# Reading a Minibinder's Interface with a PemK/MazF Toxin

How does a small protein hold a surface that combines the polar backbone of a strand with hydrophobic patches and charged side chains? Burying nonpolar groups pays, but polar groups stripped of water need new partners. Our target is a type II toxin-antitoxin system PemK/MazF family toxin from Sphingomonadaceae, and our minibinder has 63 residues.

Target: MSDASLSPHDVAVVHVPFIEREGGRKRPVVILSSQEANKATGVAVVAMITRGDAPAWHGDMTISHYEEAGLRKPCKIRMKLYTVETAELTPVGRLQTADRSALTSGLRRLLAL

Starting binder: MKYEHIHALPPSSPKRAKPHLLMLKILYQLFKKNGKITEKEIKEGIKEYEEFAKEELEKRKKQ

Predicted structure:
């Protein structure tokens, strides 16, 4: 309901099924879009978080401080970006400073920022 | 054709498709500026999402 609090570097869980056509699954994501945009549109841009031992993709970023970010296992951020309605997101934590800096650097290499 | 870095979940209702498309278009333009995708791929991606959203919303009506 109150989705105005979602900010960049927040870590959240998505309650609806991902595109793979399987049944509903909770998946962790990191918020990339600004709080202002999230509030104005009701849609956030997020990056997928996956298991640290998943097969590598170009641009995967290991989360150094995953427990402090609200994640239970070693994880990495994958440059697989989704638009997700804010009502479908439940915040569970935030990235720590070093991980925020690394993510920003990775995004700048991927996007024309 | 889908670009591997850019995705969207289906909209929860017909009215929610527009905010999804807005954010998708912004993402596509950022990747295009970085030379990662072409305008043709953007048009295809937008059309694919529109079809996907329509199909998912129709499934919900038959529920």
């Amino acid at each position: 309901m109150s989705d105005a609090s979602l900010s960049p570097h927040d870590v959240a869980v998505v309650h609806v099924p991902f595109i793979e056509r399987e049944g509903g699954r909770k998946r962790p994501v990191v918020i990339l879009s600004s709080q202002e945009a999230n509030k104005a549109t009701g849609v956030a841009v997020v990056a997928m978080i996956t298991r640290g031992d998943a097969p590598a993709w170009h641009g995967d970023m290991t989360i150094s401080h995953y427990e402090e970010a609200g994640l239970r296992k070693p994880c990495k951020i994958r440059m697989k970006l989704y638009t997700v309605e804010t009502a479908e997101l439940t915040p569970v934590g935030r990235l720590q400073t070093a991980d925020r800096s690394a993510l920003t650097s990775g995004l700048r290499r991927l996007l024309a920022l | 054709m889908k670009y591997e870095h850019i995705h969207a979940l289906p909209p929860s209702s017909p009215k929610r498709a527009k905010p999804h498309l807005l954010m998708l278009k912004i993402l596509y333009q950022l990747f295009k500026k970085n030379g990662k995708i072409t305008e043709k791929e953007i048009k295809e991606g937008i059309k694919e999402y529109e079809e996907f959203a329509k199909e998912e919303l129709e499934k919900r009506k038959k529920q």

All structures and binding outcomes here are computational estimates, and none has been measured. Each variant is built on the best design so far and compared with it. Substitutions always belong to the binder.

## 1. K36L

Problem: Before we order K36L, does it hurt predicted binding?

Solution: Yes, severely, so we keep the starting design. K36 lies in a loop and only grazes target L110. With leucine, which removes a charge and adds hydrophobic surface, the complex cannot be modelled reliably. So faint a contact does not explain the loss.

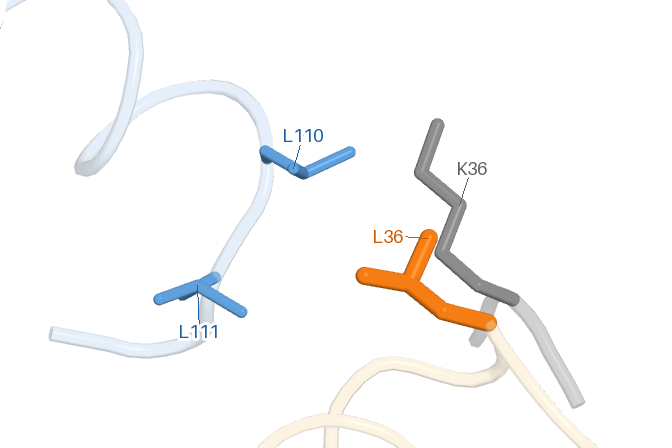
K36L, laid onto the earlier design's pose near target L110 and L111, with the old side chain gray, the new one orange and target residues blue. Here and below, any dashes link polar atoms that lie close in one sampled model; the discussion ignores those that don't recur across predictions.

## 2. L9F and L27W

Problem: Are L9F and L27W together harmful or helpful to the complex?

Solution: Very harmful, by prediction, and we drop both. Loop residue L9 rests against target F18, Y82 and V84; phenylalanine also reaches V14 and V16. In the first helix, tryptophan adds target L81 to L27's contact with V45. However, binder H5 loses its hydrogen bond to target M79. The larger rings may displace their neighbors, though we cannot tell which matters.

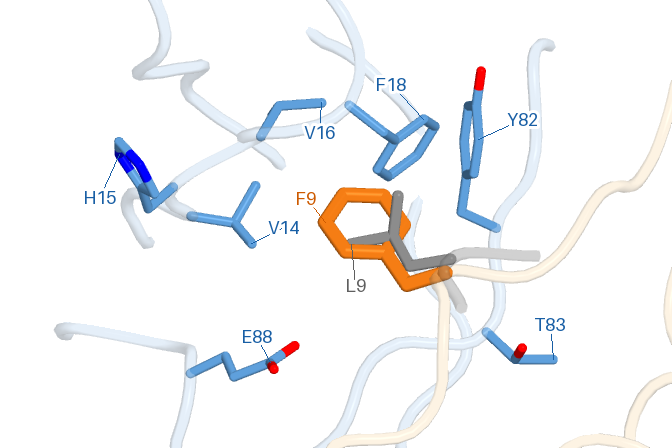
L9F beside target V14, V16, F18 and Y82.

## 3. E4P

Problem: If the binder carried E4P, would predicted binding get stronger?

Solution: No, it would weaken, so E4 stays. Either residue at this loop position merely brushes target W57 and K80. Proline restricts the backbone, perhaps awkwardly for neighboring binder H5, which pairs with target L81.

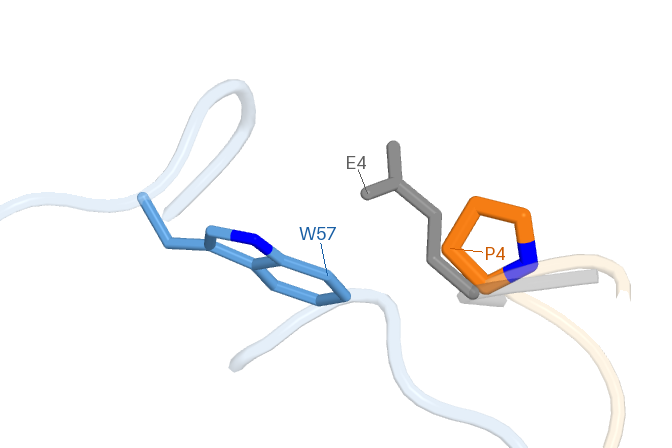
E4P near target W57.

## 4. H5Q and A8I

Problem: Do H5Q and A8I do anything to binding?

Solution: Yes, they weaken predicted binding greatly and are discarded. Glutamine keeps H5's backbone pairing with target L81 but loses the hydrogen bond to M79 and the contact with L110. Strand position 8 remains marginal as isoleucine, yet its binder neighbors H7 and L9 both lose backbone bonds to target T83. The pairing between the chains appears to fray.

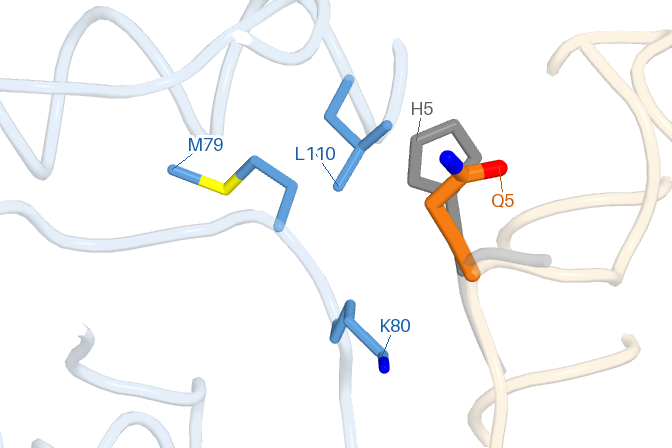
H5Q with target M79, K80 and L110.

## 5. P19N

Problem: Does P19N improve, impair or maintain binding?

Solution: It likely improves it, and this variant becomes the best design so far. P19, in the first helix, leans on target T41 and V43. Asparagine keeps both contacts and adds a hydrogen bond to the T41 backbone, while binder H20 gains contact with V43. Unlike proline, asparagine can donate hydrogen bonds, which plausibly suits this spot.

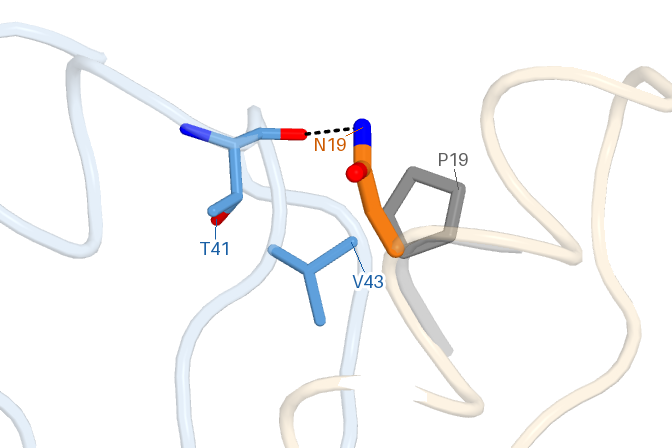
P19N beside target T41 and V43.

## 6. A8K and L30M

Problem: Would ordering A8K with L30M cost us any binding?

Solution: Yes, the predicted loss is large, and neither is kept. Lysine loses A8's slight contact with the target, and binder H7 and L9 again lose their backbone bonds to target T83. In the helix, methionine retains L30's contacts with target L111 and L113 but loses its backbone bond to A112. Both variants that enlarge position 8 disturb the strand pairing, which is suggestive, although each includes a second substitution.

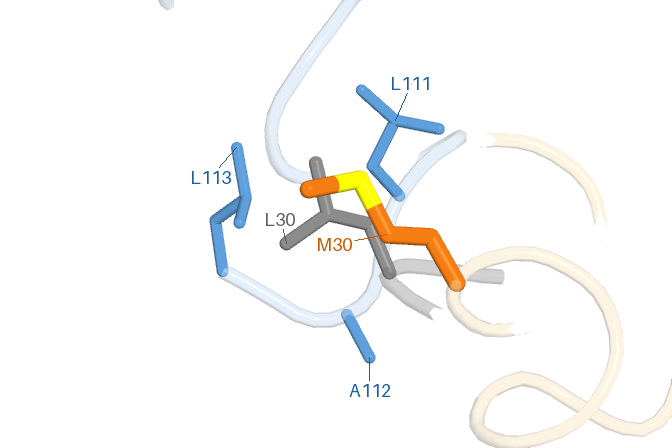
L30M against target L111, A112 and L113.

## 7. L9I and K36I

Problem: Do L9I and K36I help or harm the complex?

Solution: They are predicted to harm it badly, so both go. Isoleucine at 9 trades target Y82 for V16, keeping F18, V84 and the T83 backbone bond. Position 36 remains peripheral. Binder E4 gains contact with target W57, but H5 loses L110. Isoleucine branches close to the backbone and may shift this segment, though losing K36 could also be responsible.

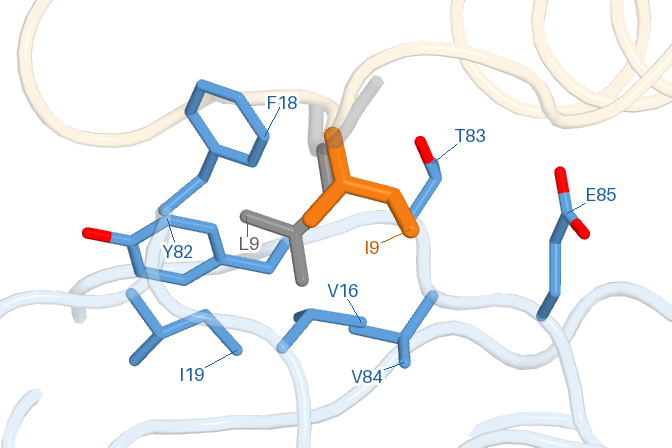
L9I among target V16, F18, Y82 and V84.

## 8. N19A and L22F

Problem: With N19A and L22F, would the binder hold more tightly?

Solution: No, predicted binding falls sharply, and we reject the pair. Alanine removes the amide of N19, the residue hydrogen-bonded to target T41. One helical turn away, phenylalanine adds bulk where L22 scarcely reaches T41. No dependable binding arrangement emerges, so lost bonding and crowding both remain guesses.

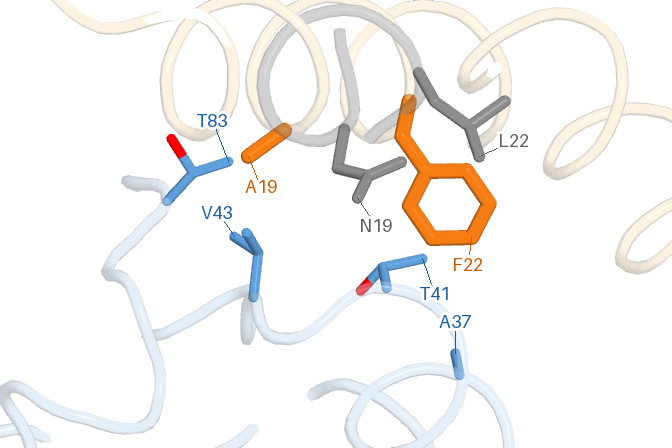
N19A and L22F near target A37, T41 and V43.

## 9. L9A and K33E

Problem: Do L9A and K33E make any difference?

Solution: Yes, they strengthen predicted binding, and both carry forward. Alanine gives up L9's contacts with target F18 and Y82 while keeping V84 and the T83 backbone bond. Helix position 33 reverses charge but still just skims target A112. Binder R16 gains contact with target G42, and binder N34 with L110. A smaller residue at 9 may let the binder settle, but the charge reversal could contribute too.

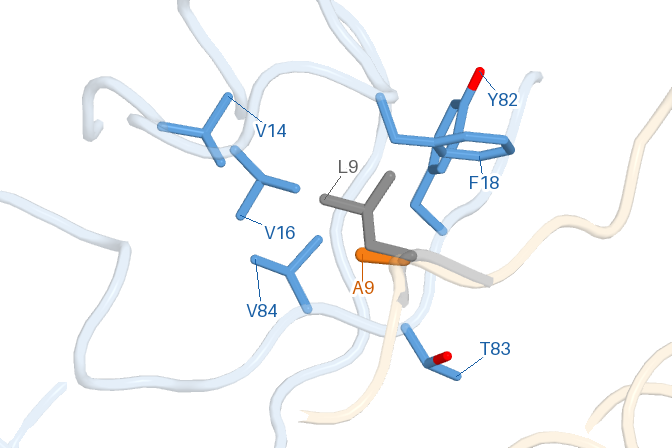
L9A with target F18, Y82, T83 and V84.

## 10. M23R

Problem: Estimate whether M23R improves, impairs or maintains binding.

Solution: It likely impairs it drastically, so methionine stays. M23 extends from the first helix onto target V43 and V45. With arginine, the model finds no convincing complex. Valines offer nothing to compensate a buried charge, which is the probable reason.

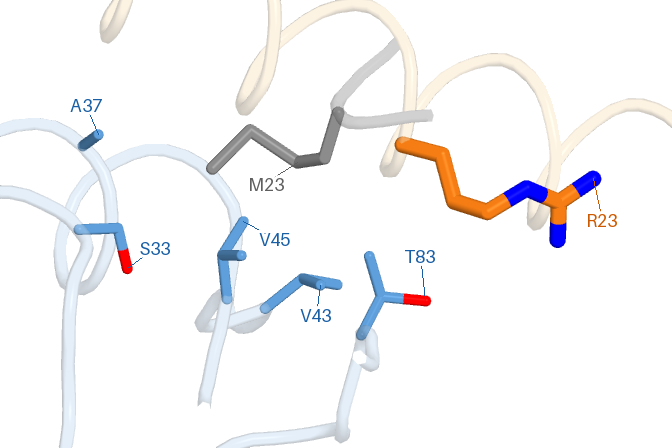
M23R near target V43, V45 and T83.

## 11. P11Y

Problem: Before P11Y goes on the order sheet, does it hurt binding?

Solution: Yes, predicted binding suffers greatly, and proline is retained. Both residues make only glancing contact with target E85, so the contacts offer no explanation. Proline may help shape the loop between the binder's strand and first helix.

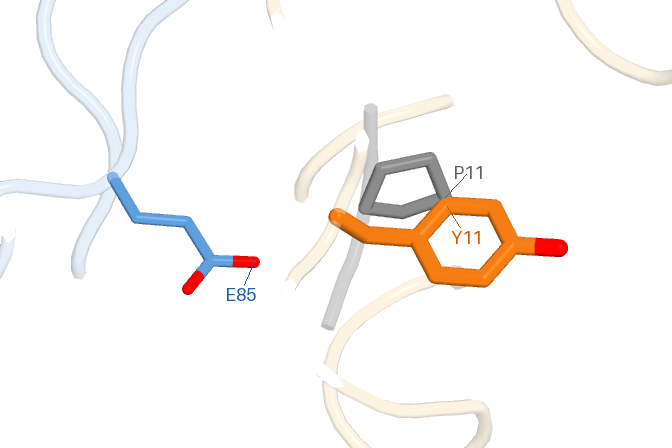
P11Y near target E85.

## 12. Y3F and F52W

Problem: Is the pair Y3F and F52W harmful or helpful?

Solution: Helpful, according to the prediction, and both join the best design so far. Loop position 3 loses a hydroxyl, and position 52, in the second helix, gains a larger ring. Neither touches the target consistently, before or after. The benefit might arise within the binder's own fold, but the interface does not account for it.

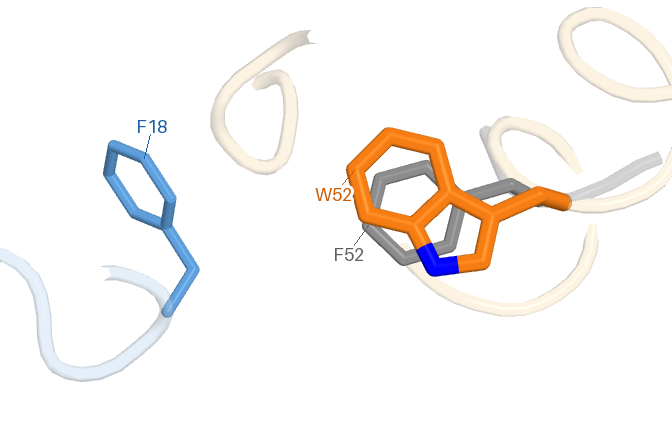
F52W shown with target F18.

## 13. R16N

Problem: If the binder carried R16N, would it bind more strongly?

Solution: No, predicted binding would stay about the same, so we keep arginine. From the first helix, R16 hydrogen-bonds to the backbone of target T41 and touches G42 and E85. The shorter asparagine leaves T41 and G42 but hydrogen-bonds to E85. One polar interaction seems to replace another.

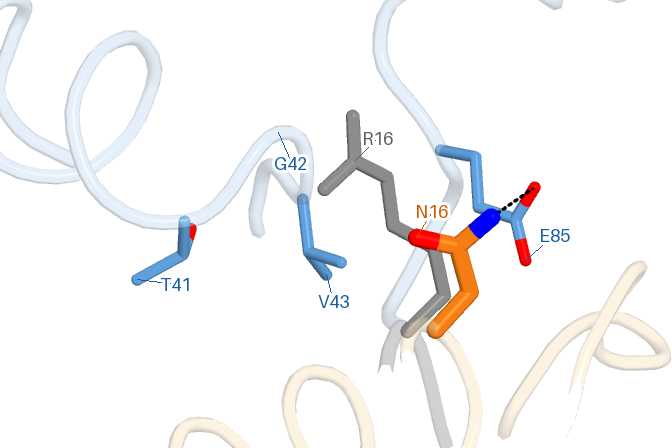
R16N with target T41, G42 and E85.

## 14. L30Y and E33L

Problem: Do L30Y and E33L affect binding at all?

Solution: Yes, they weaken it in the prediction, and neither is adopted. Tyrosine preserves L30's contacts with target L111 and L113 and its backbone bond to A112. Leucine at 33, like glutamate, hardly meets A112. We add bulk and remove a charge without gaining a partner, but these unchanged contacts leave the decline unexplained.

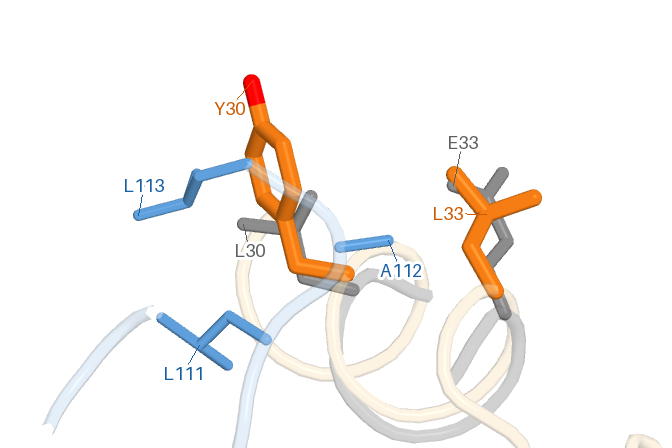
L30Y and E33L beside target L111, A112 and L113.

## 15. E4F and L30M

Problem: Will E4F with L30M improve, impair or maintain binding?

Solution: The pair likely impairs it and is set aside. E4 only brushes target M79 and K80, whereas phenylalanine settles against W57. Methionine at 30 keeps target L111 and, this time, the A112 backbone bond, but loses L113. Leucine may fit the target's hydrophobic tail better, though no variant tests that alone.

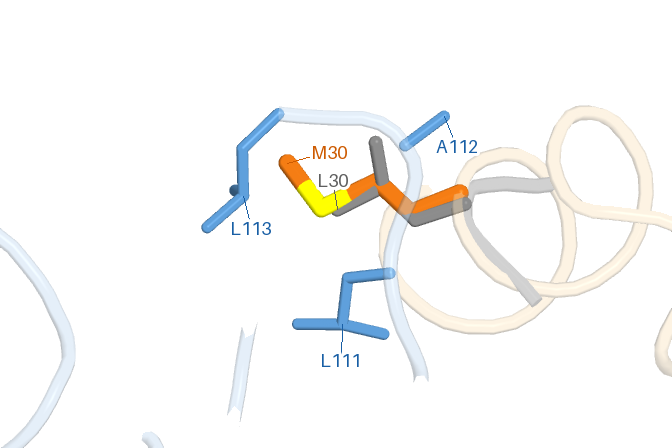
L30M near target L111, A112 and L113.

## 16. P10G

Problem: If we order P10G, should we expect binding to suffer?

Solution: Yes, the predicted loss is large, so proline stays. Loop residue P10 lies against target F18, and with glycine no credible complex is obtained. Glycine removes both the ring that meets F18 and a restraint on the backbone; either could matter.

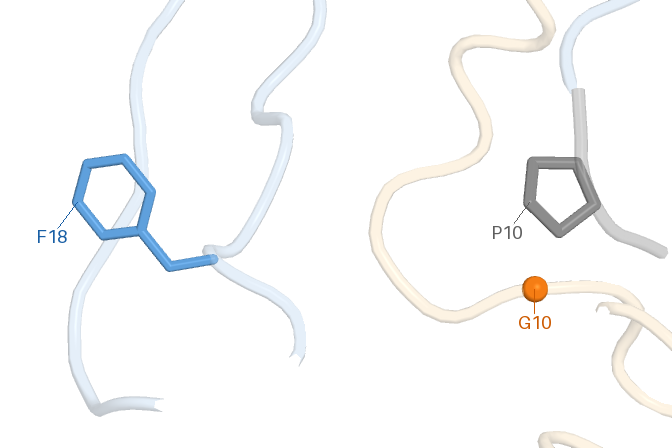
P10G beside target F18.

## What this target wants from a binder

The best design overall is variant 12, carrying Y3F, L9A, P19N, K33E and F52W. Its modelled interface is confident, and its predicted binding is far better than that of the starting design.

Final binder: MKFEHIHAAPPSSPKRAKNHLLMLKILYQLFKENGKITEKEIKEGIKEYEEWAKEELEKRKKQ

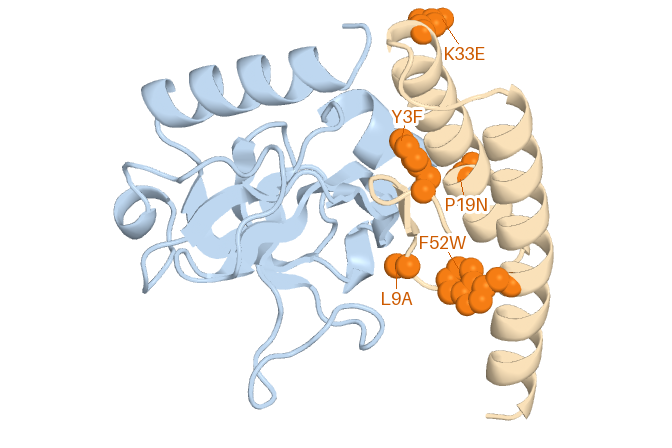
The whole final complex, with the target pale blue, the binder pale orange and side chains that differ from the start as orange spheres.

The predictions favor intact backbone pairing of binder H5, H7 and A9 with target L81 and T83. They favor histidine at 5, which also reaches target M79 and L110, and prolines at 10 and 11. Alanines at 8 and 9 are preferred too, on evidence from paired substitutions.

Around target T41 and E85, the modelled interface uses hydrogen-bonding side chains: binder S12, N19, H20 and either arginine or asparagine at 16. Farther along the helix it turns hydrophobic, with binder M23 and L27 on target V45, and binder L30 and F31 around target L111. Binder N34 adds hydrogen bonds to the backbone of target R109 and L110.

The predictions argue against arginine at 23, hydrophobic replacements for K36, and added bulk that disturbs the paired strand. They favor keeping the hydrogen bonds and the shape of the binder's loop over simply touching more of the target.